# A nanobody against phosphopantetheine adenylyltransferase, mutation by mutation

A glutamate projects from a helix near the C-terminus of the target, phosphopantetheine adenylyltransferase from Fibrobacteraceae. Two histidines lie along the same helix, and a nearby helix ends in a lysine and a phenylalanine. Together they form the site that the nanobody covers in the model. The structures and changes in binding described here are all computed, and none has been checked by experiment.

Target sequence: MERIAVFAGSFDPFTLAHLSIAKRASSLFDRIFIVVAQNVNKKSLFPVEVRMRFIQKAVAGLRNISVESYSGLTVDFAQKNAAKYLVRGIRSSAEFDAERNLAWNNRRLASEIETVFLQIEPEFADVSSSAVREVLKFGGDISSMVPSTILHDILHETEKL

Starting nanobody: QVQLQESGGGLVQAGGSLRLSCAAAGRDFKIKSMGWFRQAPGKEREFVGTMIWSDGSIYYADSVKGRFIISRDNAKNTVYLQMNSLKPEDTAVYYCAARARYTSGGPVKRYWGQGTQVTVSS

A model of the two together, with the target as the first chain:
Amino acid sequence: MERIAVFAGSFDPFTLAHLSIAKRASSLFDRIFIVVAQNVNKKSLFPVEVRMRFIQKAVAGLRNISVESYSGLTVDFAQKNAAKYLVRGIRSSAEFDAERNLAWNNRRLASEIETVFLQIEPEFADVSSSAVREVLKFGGDISSMVPSTILHDILHETEKL
Amino acid sequence: QVQLQESGGGLVQAGGSLRLSCAAAGRDFKIKSMGWFRQAPGKEREFVGTMIWSDGSIYYADSVKGRFIISRDNAKNTVYLQMNSLKPEDTAVYYCAARARYTSGGPVKRYWGQGTQVTVSS
């Protein structure tokens, strides 16, 4: 049976921590959907289409990854696409406590879907989209925080804002 | 406060060239990037191109690639836009734009010039 997983998030923008998780998930599952969550009530720095292009370029070498956007519950996307696994990265025990509760709620909504937690590598523990956005806000260097393949794309899109 | 002064606009025949310049004036700021936007009548302001001040990297809109060249004079905090092979659709008000941060702190902000008219006749 094909093992299909979903890695969902805002990815505003996609970071080295996300890429690390995507690479590890790519080796664990037959197919991965990276899903850019659309939240009409929250402002993002980059439009959904731009965030998707960043991801597509960053993961181009991983042949079993598809990039999508979705408005709605992640479990609904997973069921629609025959995905039985949700992939989540965690940095700390405190983060795991919060993610555990979400995973149990998702299992109640769709009992056939399992959440798989991947520990974020220590070298990326301080790398997050919000950290990237903060550094950009003050004109700092993000080159150690985002995939090199999309660094110039991120900087280019920042100049358009 | 950072102030931008454009010059070099005017009327030119299709196929001709113009060079715009923009100087940044003020005290106690660091330029992060300087570049150009343009706005044609009845249209939204669009990105033309920018230069990242730290390493000289240049980004262009697809519509101007190969025809427009951005350059700078670091000593004068000045950016230039050499516009070659001009077309009537390049007719617009051209705005200098700079992203800059004061040395006293705070976030990077974008500053705008007042604009200079470029008209390309057929």
């Amino acid at each position: 049976m094909e093992r299909i997983a979903v890695f969902a998030g805002s990815f505003d923008p996609f970071t080295l921590a996300h890429l690390s998780i995507a690479k590890r998930a790519s080796s664990l599952f037959d197919r991965i959907f990276i899903v850019v969550a659309q939240n009409v009530n929250k402002k993002s720095l980059f439009p959904v289409e731009v965030r998707m292009r960043f991801i597509q370029k960053a993961v181009a070498g991983l042949r079993n990854i598809s990039v999508e956007s979705y408005s709605g519950l992640t479990v609904d996307f997973a069921q629609k696409n025959a995905a039985k696994y949700l992939v989540r990265g965690i940095r700390s025990s405190a983060e795991f406590d919060a993610e555990r509760n979400l995973a149990w709620n998702n299992r109640r909504l769709a009992s056939e879907i399992e959440t798989v937690f991947l520990q974020i590598e220590p070298e990326f523990a301080d790398v997050s989209s919000s950290a990237v956005r903060e550094v950009l806000k003050f004109g700092g260097d993000i080159s150690s925080m985002v995939p090199s393949t999309i660094l110039h794309d991120i900087l280019h899109e920042t100049e358009k804002l | 406060q950072v102030q931008l002064q454009e010059s070099g606009g005017g009327l030119v025949q299709a196929g001709g060239s113009l060079r715009l310049s923009c100087a940044a004036a003020g005290r106690d700021f660091k330029i992060k990037s300087m570049g150009w936007f343009r706005q044609a009548p009845g249209k939204e302001r669009e990105f033309v191109g920018t230069m990242i001040w730290s390493d000289g990297s240049i980004y262009y809109a697809d519509s101007v690639k190969g025809r427009f060249i951005i350059s700078r004079d670091n000593a004068k905090n000045t950016v230039y836009l050499q516009m070659n092979s001009l077309k009537p659709e390049d007719t617009a008000v051209y705005y200098c734009a700079a992203r800059a941060r004061y040395t006293s702190g705070g976030p990077v902000k974008r500053y705008w010039g007042q604009g200079t008219q470029v008209t390309v006749s057929s």

Numbering is sequential along each chain and follows no antibody scheme. Residues cited up to 110 are the nanobody's, and those from 136 onward are the target's.

At the start, target E159 forms a salt bridge with R99 and hydrogen bonds with S33 and T50, while R110 bonds to its backbone. F47 and Y59 lie against the same helix, and CDR3 meets target K137 and F138. Each mutant is made from and compared with the working design, the best sequence so far.

## Y59F/R101E/P107A

Y59F/R101E/P107A ranks lower than the starting nanobody. Without its hydroxyl, CDR2 residue 59 loses a hydrogen bond to H152, although the ring packs more widely along the helix. In CDR3, R101 and P107 both rested on F138, whereas glutamate only grazes it and alanine reaches K137 alone. Either the missing bond or the reduced cover of F138 could be responsible.

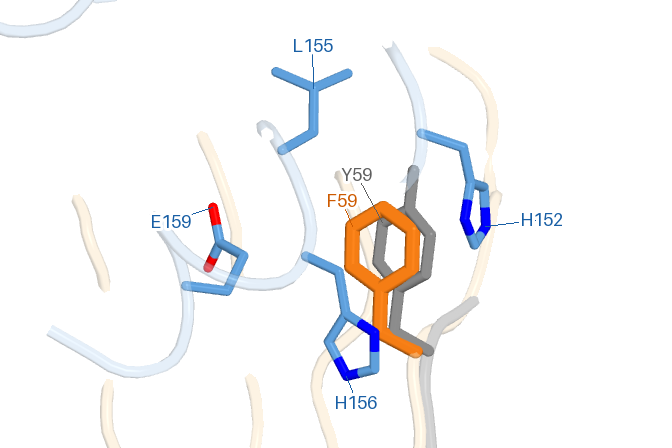
Y59F beside target H152, L155, H156 and E159, with the old side chain gray, the new one orange and the target residues blue. In every panel, a dashed line is a polar contact in that particular model; only those that persist from model to model count as bonds in the text.

## A100V

A100V is computed to be about neutral and is not retained. Neither alanine nor the larger valine makes lasting contact with the target from this CDR3 position.

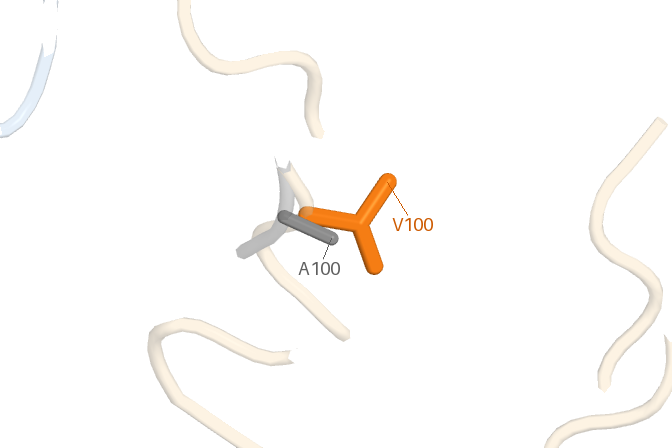
A100V, with no target residue near enough to draw.

## T50I/S57D/R101S

The mutant T50I/S57D/R101S underperforms badly in silico. In CDR2, isoleucine still touches E159 but lacks threonine's hydroxyl to bond with it, and D57 just brushes H152. S101 gives up arginine's contact with F138. The nanobody also shifts on the target and F47 leaves E159, so the cost cannot be assigned to one mutation.

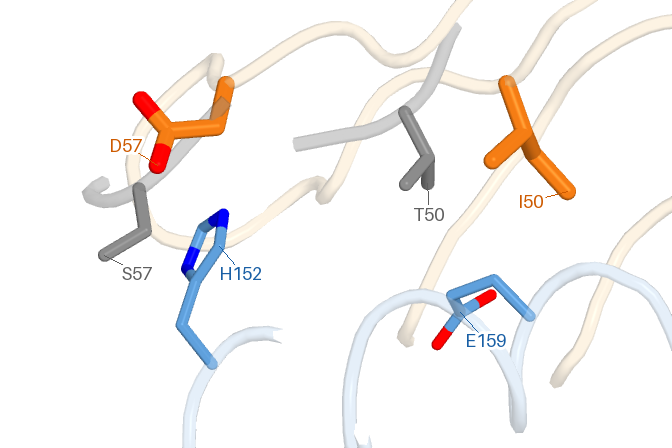
T50I and S57D with target H152 and E159.

## K32P/I52D/V108I

K32P/I52D/V108I is predicted to impair binding severely. In CDR2, an isoleucine that lay against E159 becomes a carboxylate beside it, making charge repulsion a plausible cause. P32 in CDR1 loses a faint contact with G139, while I108 keeps the backbone bond to K137 and extends its packing to G139. The contacts of F47 with H156 and of the Y59 hydroxyl with H152 also disappear.

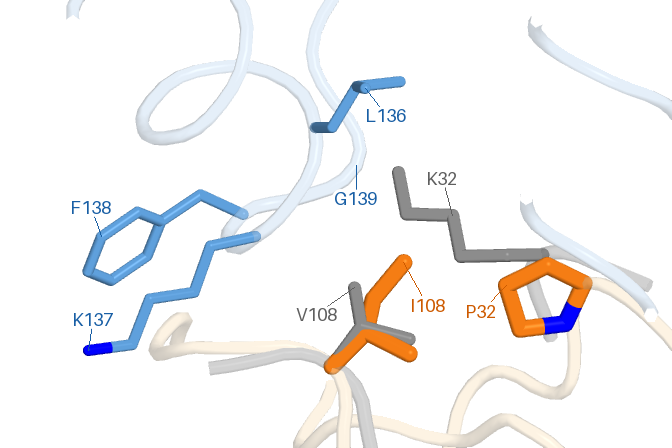
V108I and K32P with target L136, K137, F138 and G139.

## T50N

On its own, T50N ranks far lower. Asparagine touches and hydrogen-bonds to E159 just as threonine does, so the contacts do not explain the drop. Threonine's compact, branched shape may fit here better than a longer amide.

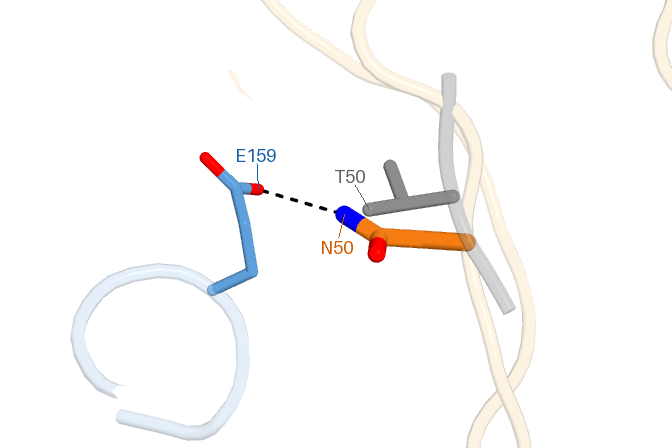
T50N beside target E159.

## K32T/G106D/R110H

K32T/G106D/R110H is computed to be strongly unfavorable. In CDR3, R110 bonded to the backbone of E159, but the shorter histidine bonds to that of L161. T32 no longer skims G139, and D106, like glycine, hardly reaches F138. Removing two positive charges and adding a negative one may suit a site built around a glutamate poorly.

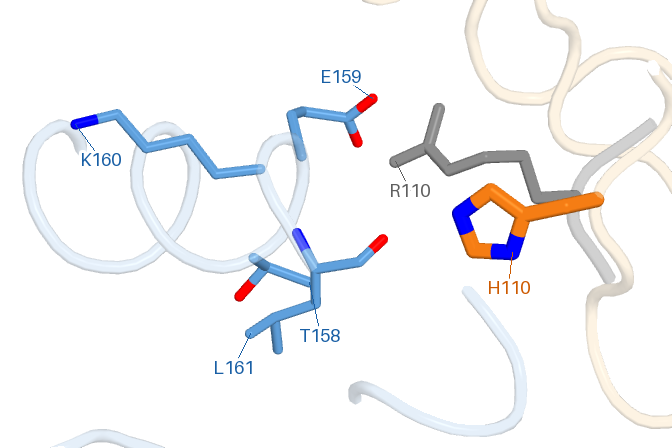
R110H with target T158, E159, K160 and L161.

## G105S/G106E/V108L

The CDR3 mutant G105S/G106E/V108L outperforms the starting nanobody in silico and becomes the working design. Leucine preserves valine's backbone bond to K137 and its packing against F138, a ring that S105 and E106 only graze.

Elsewhere, the backbone of framework Y60 gains a hydrogen bond to H156, and R101 trades packing on F138 for a bond to its backbone. T50 and Y59 lose their bonds to E159 and H152. Replacing two glycines may stiffen the loop, but no mutation is tested separately.

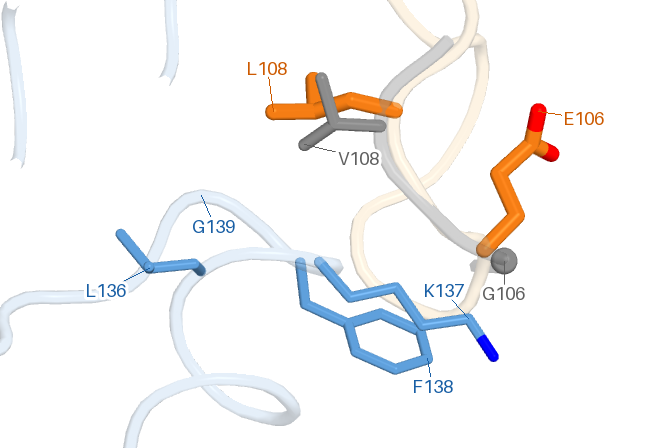
V108L and G106E with target L136, K137, F138 and G139.

## S57I

S57I is predicted to improve binding and is carried forward. Serine at this CDR2 position had no stable contact, whereas isoleucine lightly touches H152, and nearby Y59 regains its hydrogen bond to that histidine. The benefit may be indirect, with the bulkier side chain helping to position the tyrosine.

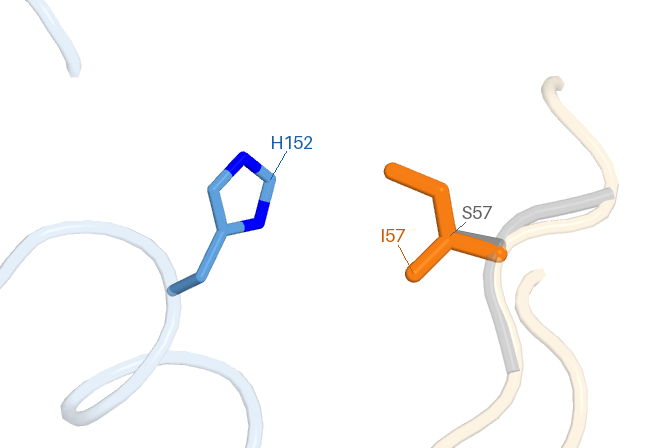
S57I beside target H152.

## S33A/Y59I/L108I

S33A/Y59I/L108I ranks far below the working design. No reliable complex is predicted, so the new contacts are unknown. The mutations remove the hydroxyls that bonded to E159 and H152, along with the ring that spanned H152, L155 and H156, and they alter the branching of the side chain beside F138.

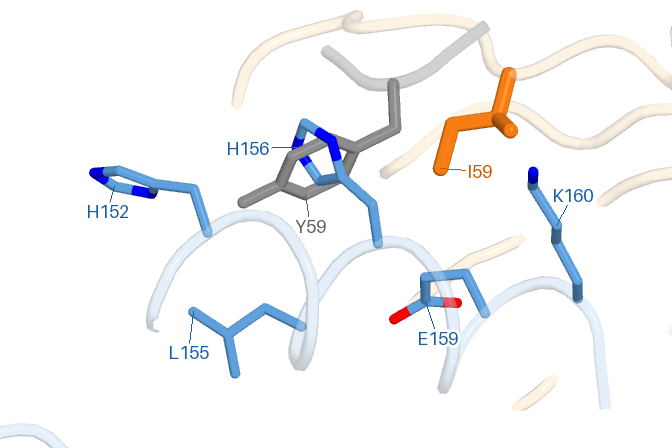
Y59I with target H152, L155, H156, E159 and K160.

## S33L/Y59H/R99K

A large loss of binding is predicted for S33L/Y59H/R99K, which cannot be placed on the target with confidence. Two partners of E159 change together: serine becomes a bulky hydrocarbon, and the salt-bridging arginine becomes lysine, which keeps the charge but lacks the flat guanidinium group. Histidine also offers the helix a smaller ring than Y59 did. Any of these could contribute.

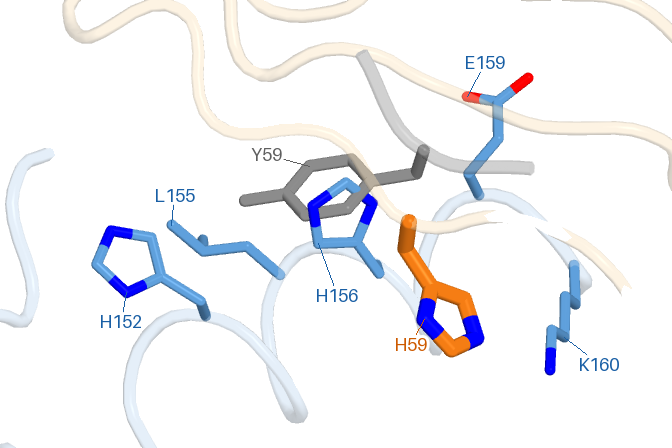
Y59H with target H152, L155, H156, E159 and K160.

## T50K/S105F/L108Q

T50K/S105F/L108Q underperforms by a wide margin in silico and yields no trustworthy binding geometry. Lysine complements the charge of E159 but may be too long for the space threonine fills. Glutamine puts a polar group where leucine met F138 and G139, and F105 adds bulk where serine barely reached the target.

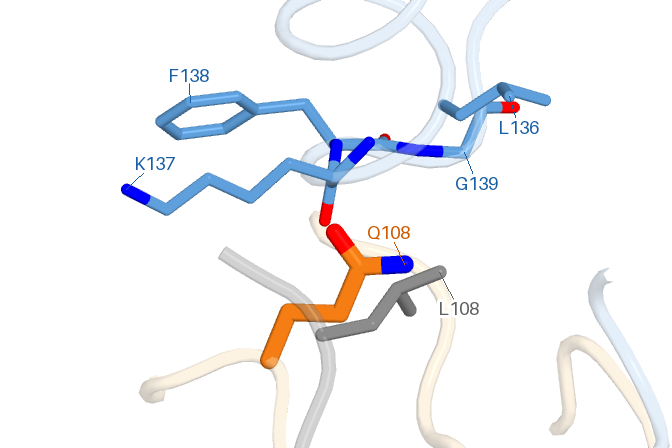
L108Q laid onto the working design's pose, with target L136, K137, F138 and G139.

## S33R/R101T/P107G

S33R/R101T/P107G is computed to be highly unfavorable, and its placement is uncertain. Arginine may crowd the spot where the small S33 bonded to E159. CDR3 also loses the side chain that reached the F138 backbone and the rigid proline that sat against K137 and F138.

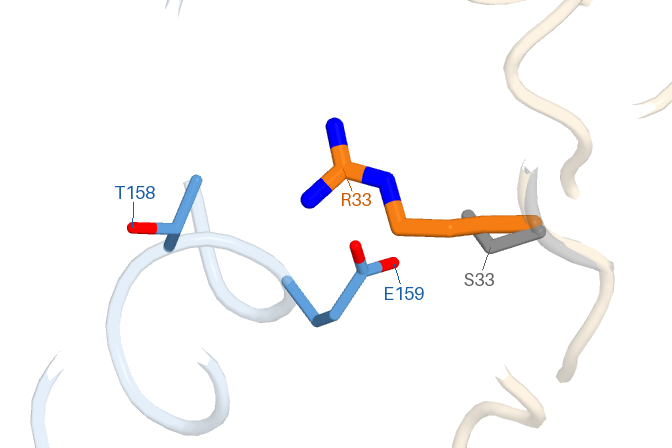
S33R laid onto the working design's pose, with target T158 and E159.

## R101K

R101K ranks about level with the working design, which stays as it is. Lysine makes the same hydrogen bond to the F138 backbone, suggesting that either long, cationic donor can serve.

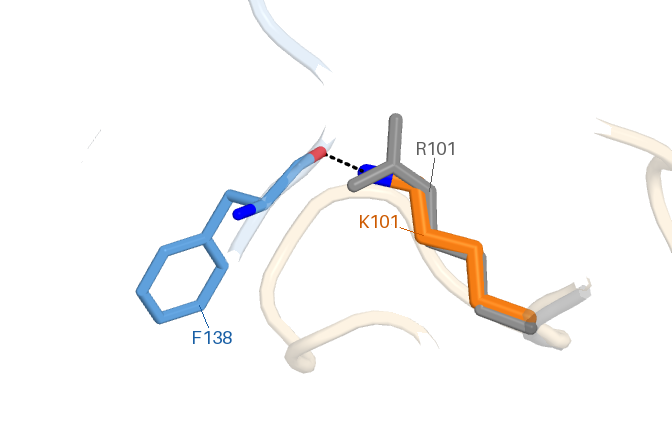
R101K beside target F138.

## K32Y/A100V/R101K

K32Y/A100V/R101K ranks higher, and all three mutations enter the working design. K32, which by now bonds to the G139 backbone, gives way to a tyrosine that packs against that glycine. Having no side chain, glycine lets a ring approach closely. K101 both bonds to and rests on F138, V100 stays off the target, and T50 exchanges packing on E159 for a hydrogen bond.

A100V and R101K were each about neutral alone, which points toward Y32, although a joint effect remains possible.

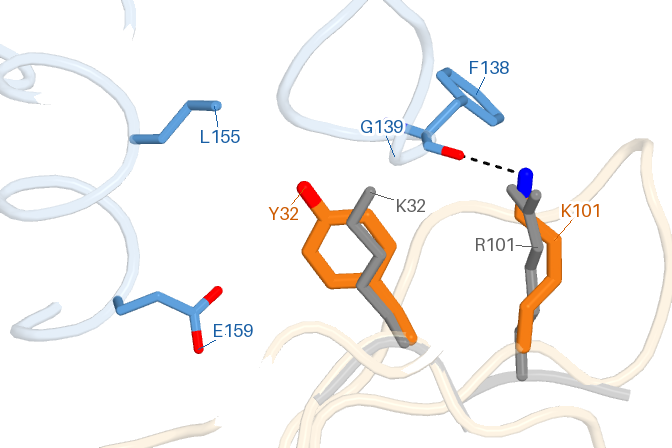
K32Y and R101K with target F138, G139, L155 and E159.

## S105D

Predicted binding is essentially unchanged by S105D, and the mutation is set aside. Serine and aspartate both make only glancing contact with F138, so the added charge probably sits outside the main interface.

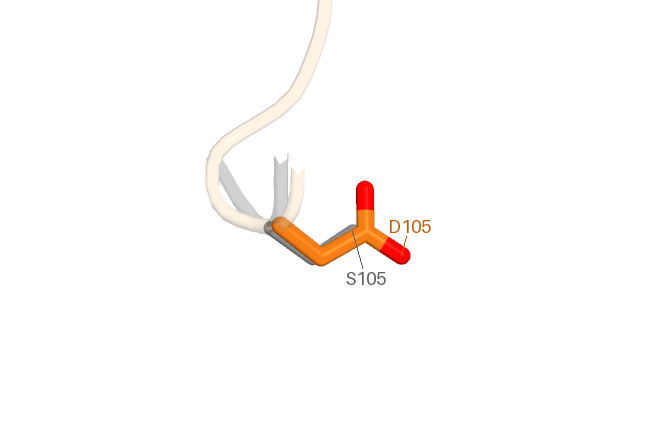
S105D, with no target residue near enough to draw.

## S33A/Y59G/K101Y

S33A/Y59G/K101Y is predicted to impair binding greatly. Alanine touches E159 but cannot replace serine's hydrogen bond, and T50 loses its bond there too. G59 makes a backbone bond to H156 but gives up the tyrosine's packing and its bond to H152. Y101 loses lysine's hold on F138. With three parts of the site disturbed at once, their shares cannot be separated.

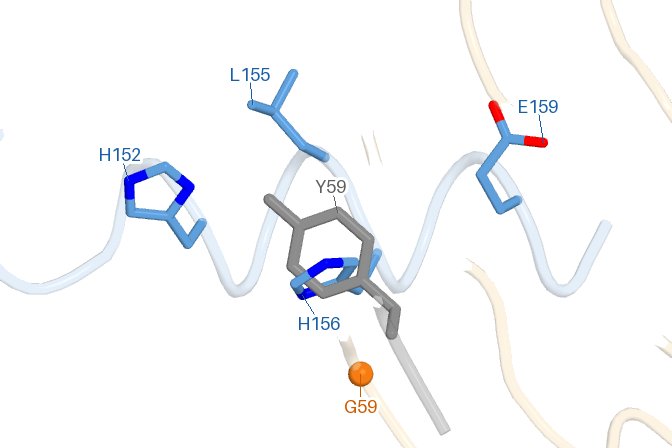
Y59G with target H152, L155, H156 and E159.

## K30I

K30I performs on a par with the working design in silico and is not adopted. Neither side chain engages the target steadily from this CDR1 position.

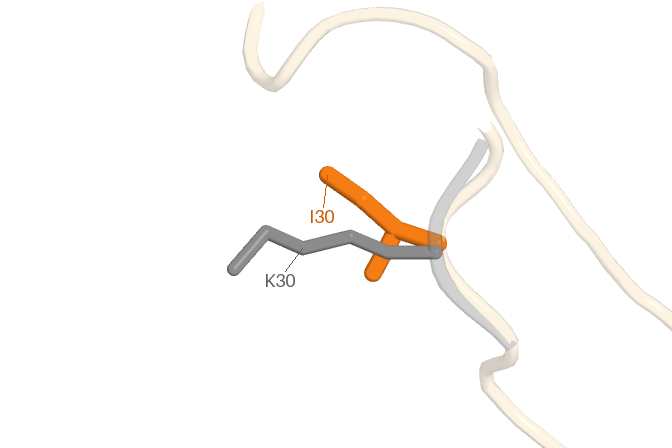
K30I, with no target residue near enough to draw.

## The final design: K32Y/S57I/A100V/R101K/G105S/G106E/V108L

The best design overall carries these seven mutations. It ranks far higher than the starting nanobody, and its interface is predicted with confidence.

Final nanobody: QVQLQESGGGLVQAGGSLRLSCAAAGRDFKIYSMGWFRQAPGKEREFVGTMIWSDGIIYYADSVKGRFIISRDNAKNTVYLQMNSLKPEDTAVYYCAARVKYTSSEPLKRYWGQGTQVTVSS

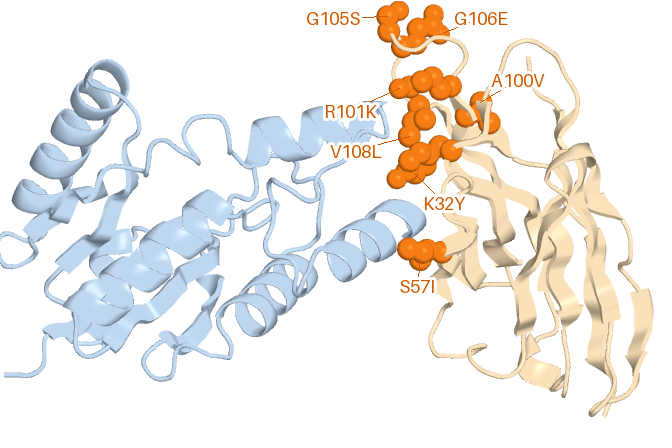
The final complex, with the target pale blue, the nanobody pale orange and the side chains that differ from the start as orange spheres.

## What this target wants from a binder

The predictions favor a closely fitted polar pocket around target E159. R99 supplies the countercharge, S33 and T50 supply small hydroxyl donors, R110 holds the backbone, and F47 and I52 form nonpolar walls. Along the same helix, the favored designs keep Y59, whose ring covers H152, L155 and H156 and whose hydroxyl bonds to H152, with isoleucine nearby at 57.

At target K137 to G139, the models favor backbone hydrogen bonds combined with nonpolar packing: arginine or lysine at 101, proline at 107, an aliphatic residue such as leucine at 108 and, in the best combination, tyrosine at 32. Positions 30, 100 and 105 tolerate the single mutations tried.

The clearest change to avoid is asparagine at 50, which is unfavorable even with its hydrogen bond intact. Combined mutants also argue, less directly, against an acid at 52, bulky residues at 33 or 50, and the loss of S33, Y59, R99 or R110.